Interviewer: The target is a bacterial thioredoxin family protein, with this sequence: MDVCLLYFEDCPSWKVTDRRLVAIATEHPEVRIRRQRVETLEQAERVGFRGSPTVLVDGADAFGSPDSAAGLSCRVYRTADGLAGAPTLEQLHAALGLTQEVTR

The starting minibinder is: GDISADIDINPRTNEIKLSAEKNGKQFAMRLQLDADDPEEIKEDAKEMAELLVEMFAEYDDDLDDEDAEELYDMFLEQLDSQDFDEDFELRNQ

A model of the two together, with the target as the first chain:
Amino acid sequence: MDVCLLYFEDCPSWKVTDRRLVAIATEHPEVRIRRQRVETLEQAERVGFRGSPTVLVDGADAFGSPDSAAGLSCRVYRTADGLAGAPTLEQLHAALGLTQEVTR
Amino acid sequence: GDISADIDINPRTNEIKLSAEKNGKQFAMRLQLDADDPEEIKEDAKEMAELLVEMFAEYDDDLDDEDAEELYDMFLEQLDSQDFDEDFELRNQ
Repeated sequence: MDVCLLYFEDCPSWKVTDRRLVAIATEHPEVRIRRQRVETLEQAERVGFRGSPTVLVDGADAFGSPDSAAGLSCRVYRTADGLAGAPTLEQLHAALGLTQEVTR
Repeated sequence: GDISADIDINPRTNEIKLSAEKNGKQFAMRLQLDADDPEEIKEDAKEMAELLVEMFAEYDDDLDDEDAEELYDMFLEQLDSQDFDEDFELRNQ
């Protein structure tokens, strides 16, 4: 499973998302993470960047909407705890199609 | 310093965009709308303003608490001064 974290340097919440993805990949070795910095609107259009962070799972935007447009801005996520600059760990597990293991 | 704030609600793309600028540094965010209710949209924009100020302060080490409060107040004033009910309906027709 290939996970790509697309990010815009000026939006700091990509770092939180990166930490959460690394935690997932530690428990799920089939998950491979790569990172790609997006600096221009032309790059954003080419790679499907819809604001930072964008998470692609096997090339598809895991949180995409049909009406989303490419753009160089921070992306706001709707979470169980309200609006946030990054998806929650639980949202990332669901988006990757992973079952979260219960630990003792 | 110069501080500016802008709220754009686009019914065609179904998005809220907030942007701010302080001393040449710009910060912008977008949220995909999931409702057409103007009151929910206004509450989303207000919550986005809170989030923007927090994130901009992380991005810009020189943005202090007083600047953050001023920016937040500017967003709230702009949000209260707009007639979202009328403007949003007109753009959707």

Designer: All structures and binding outcomes here are computational predictions, and none comes from an assay.

Interviewer: If we change the binder's Leu31 to Pro, Asp34 to Glu, Glu47 to Asn and Glu58 to Asn, should we expect improvement?

Designer: No, expect a steep decline, with no reliable binding pose. Leu31, on the binder's third strand, normally rests against target Val76, Arg78 and Leu83. Proline lacks a backbone NH and may distort that strand, though the other replacements could contribute. The starting design remains our template, the best so far.

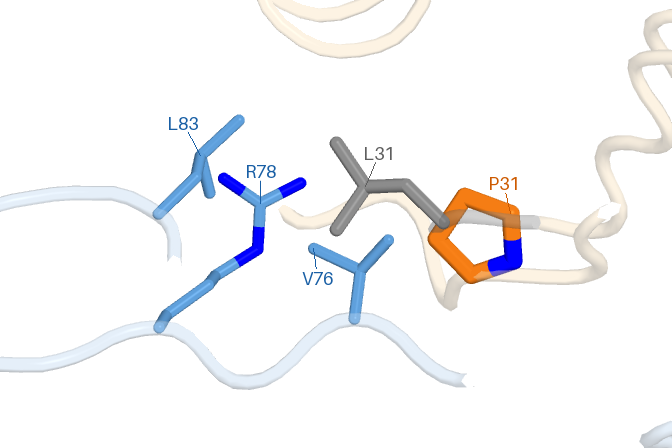
Leu31 to Pro near target Val76, Arg78 and Leu83, with the old side chain gray, the new one orange and target residues blue. Dashes in these pictures mark polar contacts in a single prediction; a bond that most other predictions lack is treated as absent in the text.

Interviewer: Do Arg30 to Met, Met48 to His and Glu58 to Gln strengthen the binder's hold?

Designer: No, predicted binding gets much weaker, and the placement becomes uncertain. In the template, Arg30 pairs its backbone with target Cys74 and Val76 and hydrogen-bonds to target Ala69's backbone. Methionine lacks arginine's polar tip, which may matter, while histidine may suit the greasy surroundings of binder position 48 poorly.

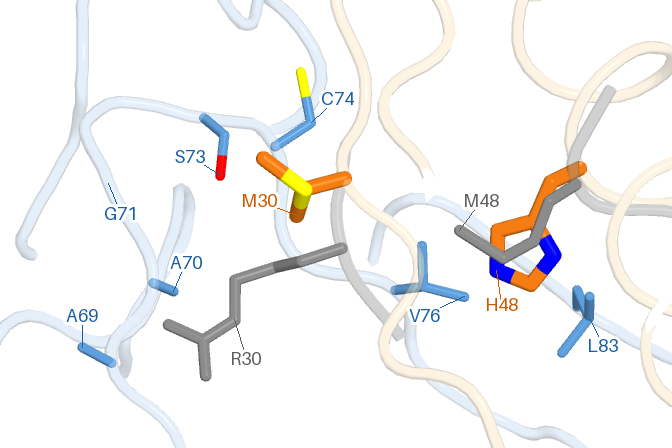
Arg30 to Met and Met48 to His near target Ala69, Cys74, Val76 and Leu83.

Interviewer: Tell me whether Leu31 to Thr, Asp34 to His and Asp44 to Tyr gain or lose affinity.

Designer: The variant loses predicted affinity. The shorter Thr31 only grazes target Val76, and both aspartates' salt bridges to target Arg78 disappear, although Tyr44 leans against that arginine. Hydrophobic contact and charge pairing fall together, so either could be responsible.

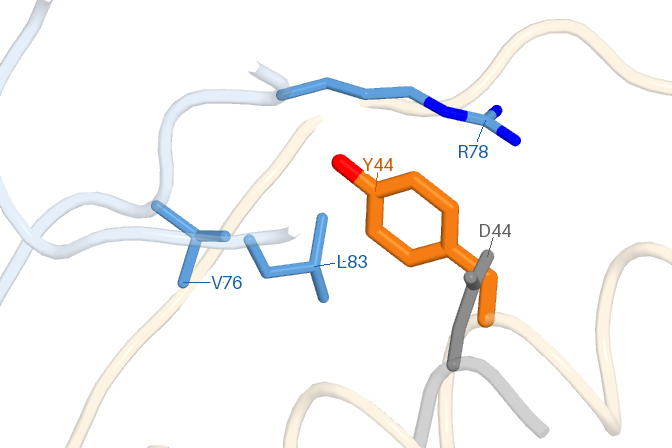
Asp44 to Tyr near target Val76, Arg78 and Leu83.

Interviewer: With Phe27 to Glu, Leu31 to Arg and Glu47 to Lys, does it bind more tightly than the template?

Designer: No, far less tightly in the prediction, which finds no dependable pose. Phe27 normally covers target Pro12 and Cys74, a poor setting for a carboxylate. Arg31 would also bring positive charge near target Arg78, plausibly repelling it.

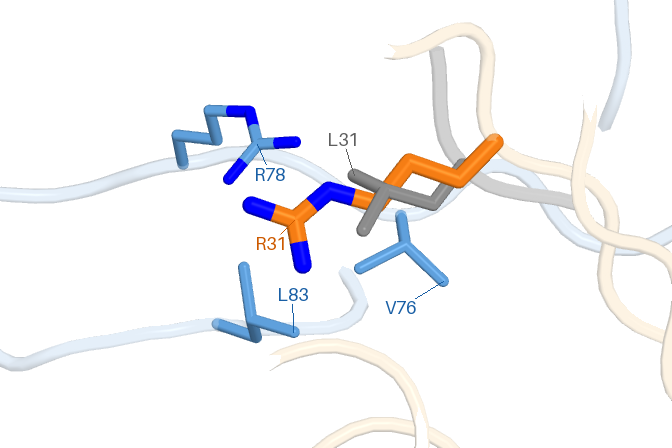
Leu31 to Arg laid onto the earlier design's pose, near target Val76, Arg78 and Leu83.

Interviewer: Should we expect improvement from Ser19 to Lys, Ala28 to Pro, Gln32 to Asp and Met55 to Glu?

Designer: Yes, improvement is expected, and this becomes the template. On the binder's first helix, position 55 trades contact with target Cys74 for contact with target Pro12 and a hydrogen bond to target Ser13. Pro28 keeps the backbone bond to target Cys74 and adds contact with target Ser73. Asp32 preserves the hydrogen bonds to target Ser68 and Arg78, while Lys19 makes no lasting contact. The additions at 28 and 55 plausibly help, but neither is isolated.

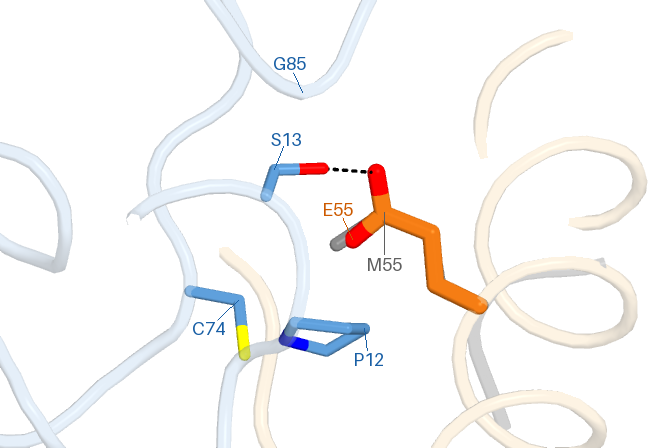
Met55 to Glu near target Pro12, Ser13 and Cys74.

Interviewer: Do Leu18 to Met, Arg30 to Gln and Leu31 to Tyr strengthen binding?

Designer: No, modelled binding stays roughly where it was, so we keep the template. Gln30 retains the strand pairing, bonds to target Ser73 and removes a positive charge near target Arg75. Tyr31 still covers target Val76 and Leu83 and hydrogen-bonds to target Arg78, but binder Asp32 loses its backbone bond to that arginine. Gains and losses may cancel. Position 18 stays out of contact.

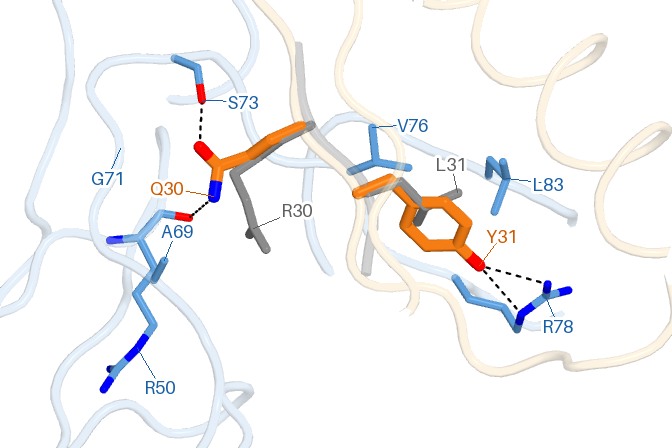
Arg30 to Gln and Leu31 to Tyr near target Ser73, Val76, Arg78 and Leu83.

Interviewer: Does a variant with Gly1 to Ser, Leu33 to Pro and Pro38 to Ala gain or lose affinity?

Designer: It gains predicted affinity and becomes the template. The contacts don't explain why: positions 1 and 38 make no lasting ones, and position 33 merely brushes target Arg78 before and after. Proline might stiffen the loop between binder Asp32 and Asp34, but that is conjecture.

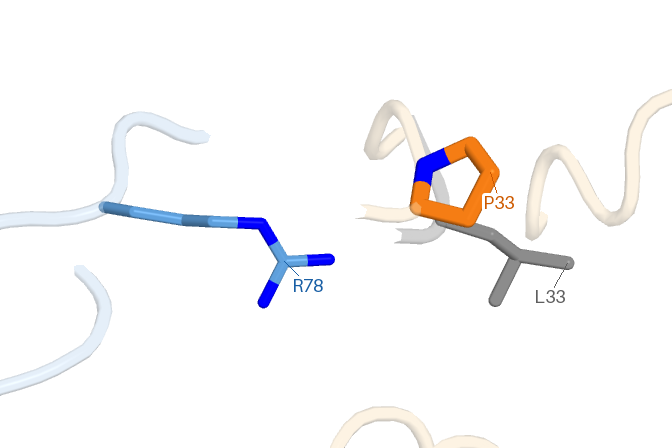
Leu33 to Pro near target Arg78.

Interviewer: Do Arg30 to Gln, Tyr59 to Val and Phe84 to Val give tighter binding than this template?

Designer: No, looser binding is predicted. Val59 touches target Pro12 but gives up tyrosine's hydrogen bond and contact with target Asp10. Since Gln30 appeared in a neutral variant, I suspect that loss. Position 84 is outside the interface, though shrinking it could affect the binder's fold.

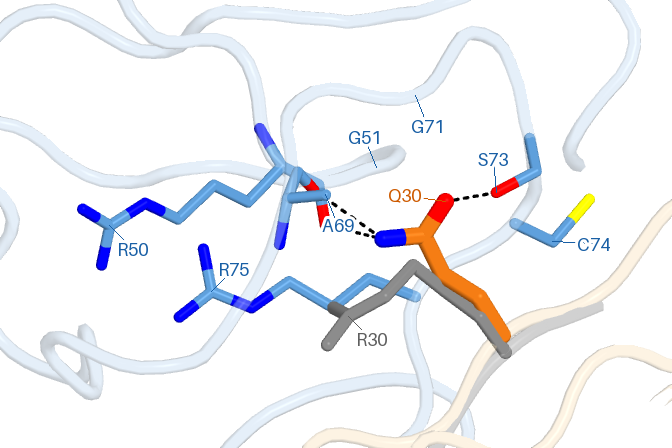
Arg30 to Gln near target Arg50, Ala69, Ser73 and Arg75.

Interviewer: If we introduce Arg30 to Gln, Leu31 to Tyr and the binder's Gln78 to Ala, should it improve?

Designer: No, expect no meaningful change. Gln30 keeps the strand pairing, Tyr31 still covers target Val76 and Leu83, and Ala78 is away from the interface. Binder Asp34 loses its salt bridge to target Arg78, suggesting that this bridge is dispensable here.

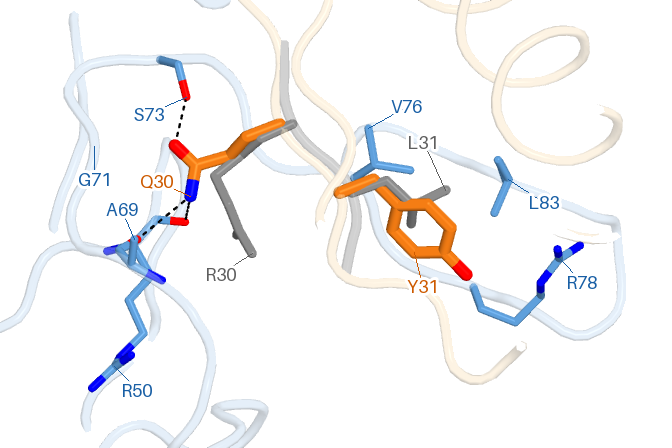
Arg30 to Gln and Leu31 to Tyr near target Arg50, Ser73, Val76 and Leu83.

Interviewer: Do Thr13 to His, Phe27 to Val, Leu31 to Tyr and Asp44 to Arg strengthen the hold?

Designer: No, computed binding gets weaker. Arg44 turns a salt bridge with target Arg78 into a meeting of like charges. The small Val27 loses target Pro12 and scarcely reaches target Cys74, and binder Arg30 loses its backbone bond to target Val76. Tyr31 was tolerated earlier and position 13 is peripheral, so 27 and 44 seem likelier causes.

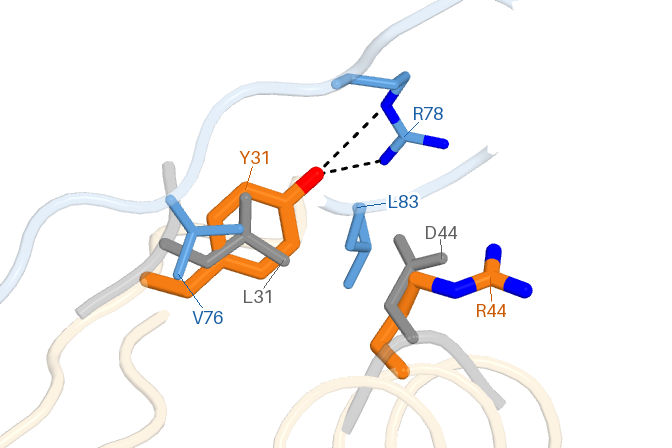
Leu31 to Tyr and Asp44 to Arg near target Val76, Arg78 and Leu83.

Interviewer: Tell me whether Phe27 to Leu, Asp44 to Asn, Glu47 to Asp and Glu58 to Ala gain or lose affinity.

Designer: They lose affinity in the prediction. Leu27 shifts from target Pro12 toward target Asp10 and Cys11, while Ala58 still touches that proline. Neutral Asn44 forfeits the salt bridge, and Asp47, one carbon shorter than glutamate, no longer bonds to target Leu83's backbone. Even conservative replacements can remove specific interactions.

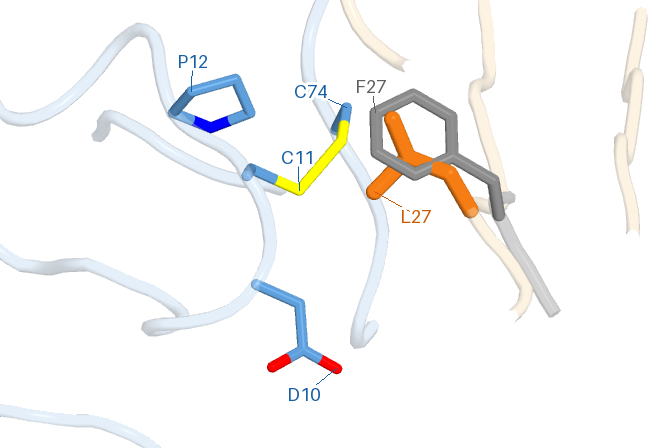
Phe27 to Leu near target Asp10, Cys11, Pro12 and Cys74.

Interviewer: With Phe27 to Arg, Arg30 to Trp, Leu51 to Asn and Glu58 to Trp, does it bind more tightly?

Designer: No, it is expected to bind far less tightly, without a trustworthy pose. Leu51 normally sits against target Val76 and Ala84. Polar groups there and at binder position 27 probably spoil hydrophobic contacts, and the bulky tryptophans may add crowding.

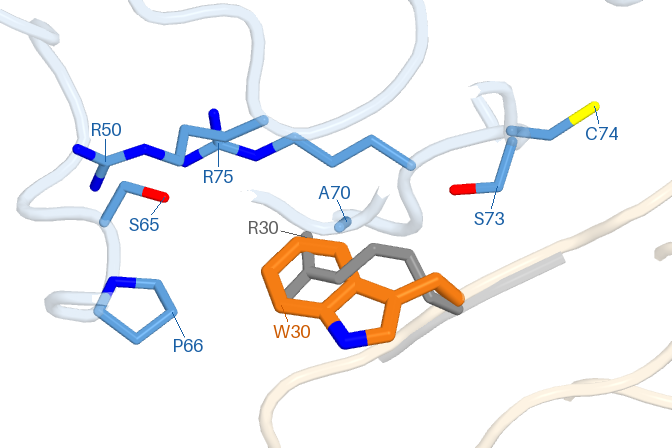
Arg30 to Trp near target Arg50, Ser73, Cys74 and Arg75.

Interviewer: Should Pro28 to Tyr, Met29 to Trp, Leu31 to Asp and Asp34 to Trp improve the binder?

Designer: No, expect a large decline, with the pose unresolved. Flexible Met29 normally lies against target Cys74 and Val76, where a rigid ring system may not fit. Asp31 would also put charge against a hydrophobic patch.

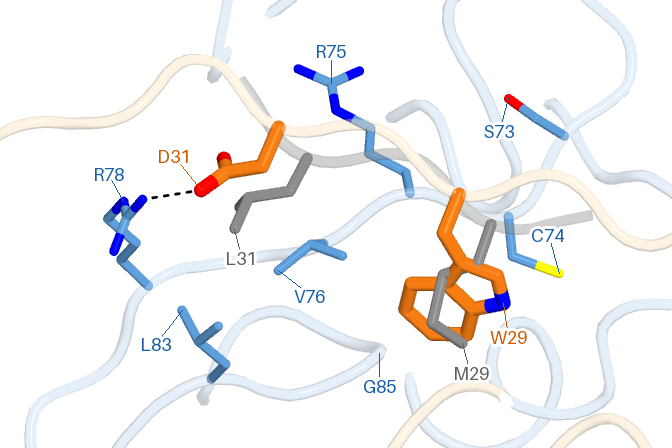
Met29 to Trp and Leu31 to Asp near target Cys74, Val76, Arg78 and Leu83.

Interviewer: Do Arg30 to Met, Asp34 to Glu and Glu47 to Asp strengthen binding?

Designer: No, predicted binding weakens. Met30 keeps the strand pairing but loses the hydrogen bonds to target Arg50 and Ser68, and Asp47 again misses target Leu83's backbone. Glu34 retains its salt bridge, so the lost hydrogen bonds are the likelier explanation.

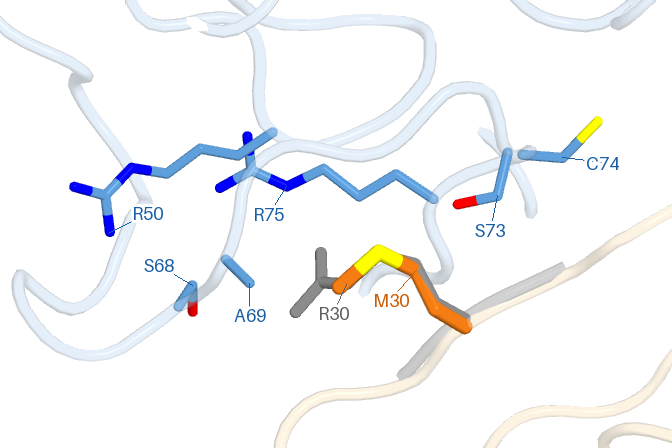
Arg30 to Met near target Arg50, Ser68 and Cys74.

Interviewer: Is affinity gained or lost with Met29 to Phe, Asp44 to Glu, Glu47 to Pro and Glu58 to Arg?

Designer: Much of the predicted affinity is lost, and no convincing pose emerges. Phe29 may crowd target Cys74 and Val76. Pro47 cannot make glutamate's hydrogen bond and could kink the binder's first helix.

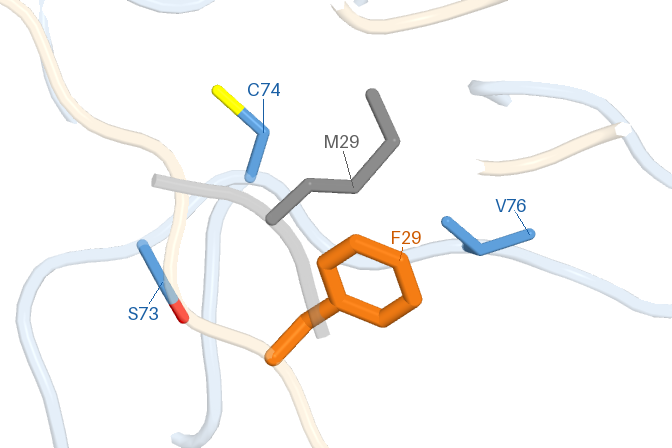
Met29 to Phe laid onto the earlier design's pose, near target Ser73, Cys74 and Val76.

Interviewer: Do Phe27 to Met, Arg30 to Lys, Asp34 to Leu and Met48 to Phe bind more tightly than the template?

Designer: No, far less tightly, as modelled. Lys30 keeps the charge but loses the hydrogen bonds, including the backbone pairing with target Cys74 and Val76. Met27 loses target Pro12, and Leu34 cannot form a salt bridge. Phe48 adds contact with target Leu83, which seems unable to offset the loosened strand.

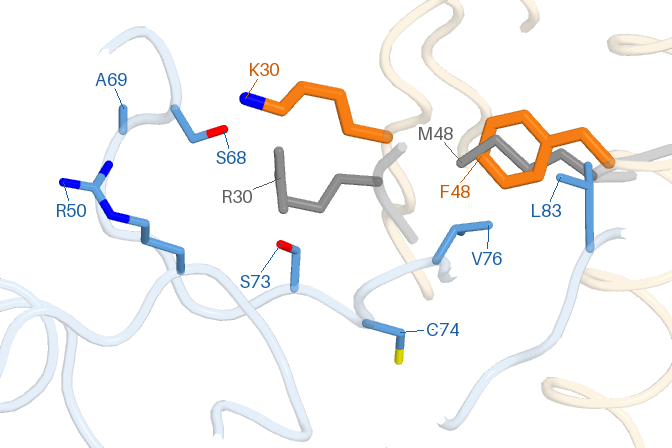
Arg30 to Lys and Met48 to Phe near target Ser68, Cys74, Val76 and Leu83.

Interviewer: If we introduce Thr13 to Ala, Pro28 to Glu, Leu31 to Lys and Glu47 to Ser, should we expect improvement?

Designer: No, expect a decline. Glu28 preserves proline's contacts, and position 13 had hardly any to lose. Lys31 still lies along target Val76 and Leu83 but brings its charge near target Arg78, while Ser47 loses the bond to target Leu83's backbone. These changes apparently outweigh a new salt bridge from binder Asp32 to target Arg75.

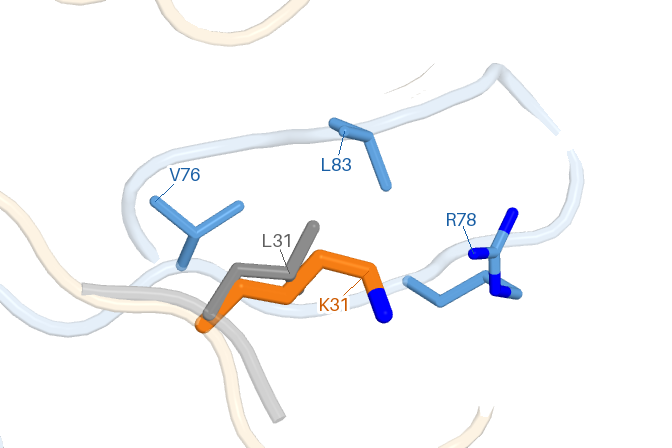
Leu31 to Lys near target Val76, Arg78 and Leu83.

Interviewer: Do Phe27 to Glu, Arg30 to His, Asp34 to His and Leu51 to Met strengthen the hold?

Designer: No, the predicted hold is weaker. His30 bonds to target Ser73, and Met51 adds contact with target Leu83. However, Glu27 loses target Pro12, His34 loses the salt bridge, and binder Leu31 and Asp32 lose contact and a backbone bond, respectively, with target Arg78. Gains in the strand's middle seem not to repay losses at its ends.

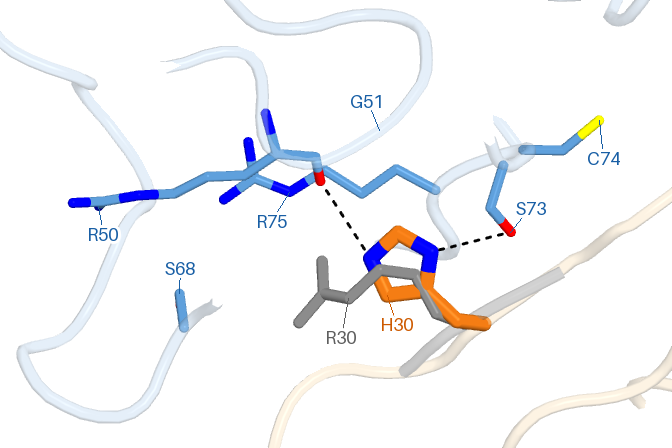
Arg30 to His near target Arg50, Ser73, Cys74 and Arg75.

Interviewer: Tell me whether Asp34 to Glu, Asp44 to Gln and Glu55 to Tyr gain or lose affinity.

Designer: They lose a great deal of predicted affinity. Glu34 keeps its salt bridge, while Gln44 offers target Arg78 a hydrogen bond without charge pairing. Tyr55 still bonds to target Ser13 and now touches target Cys74, but binder Arg30 loses its backbone bond to that cysteine. The ring may disturb the strand pairing, though the contacts only partly explain so large a drop.

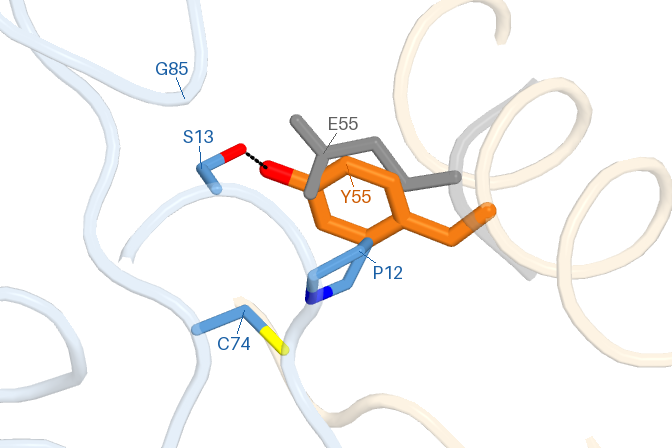
Glu55 to Tyr near target Pro12, Ser13 and Cys74.

Interviewer: Which design is best overall?

Designer: The template carrying Ser19 to Lys, Ala28 to Pro, Gln32 to Asp and Met55 to Glu, followed by Gly1 to Ser, Leu33 to Pro and Pro38 to Ala. It is predicted to bind far better than the start, with a confidently modelled interface.

Its sequence is: SDISADIDINPRTNEIKLKAEKNGKQFPMRLDPDADDAEEIKEDAKEMAELLVEEFAEYDDDLDDEDAEELYDMFLEQLDSQDFDEDFELRNQ

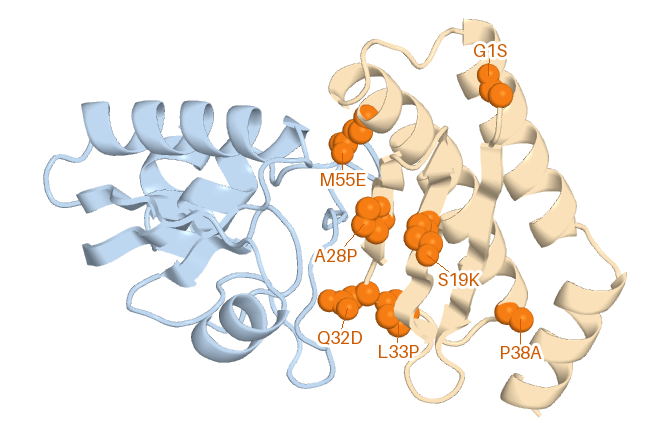
The final complex, with the target pale blue, the binder pale orange and side chains that differ from the start as orange spheres.

Interviewer: What does this target want from a binder?

Designer: The predictions favor a strand whose backbone, at binder positions 28 and 30, pairs with target Cys74 and Val76. Hydrophobic side chains surround it: phenylalanine at 27 against target Pro12, methionine at 29 and 48, leucine at 51, and leucine or tyrosine at 31 over target Val76 and Leu83. Position 30 suits arginine or glutamine, with their long, hydrogen-bonding side chains.

Around that center, they favor acids near target Arg78, with binder Asp44 apparently mattering more than Asp34. Binder Glu47 reaches target Leu83's backbone, Glu55 bonds to target Ser13, and Tyr59 to target Asp10. Prolines at binder positions 28 and 33 accompany the gains.

Because replacements come in groups, each individual preference is an inference. Still, the predictions argue against positive charge near target Arg78, charged or polar substitutes at binder positions 27 and 51, aromatic rings at 29, a shorter side chain at 47, and anything that loosens the strand pairing.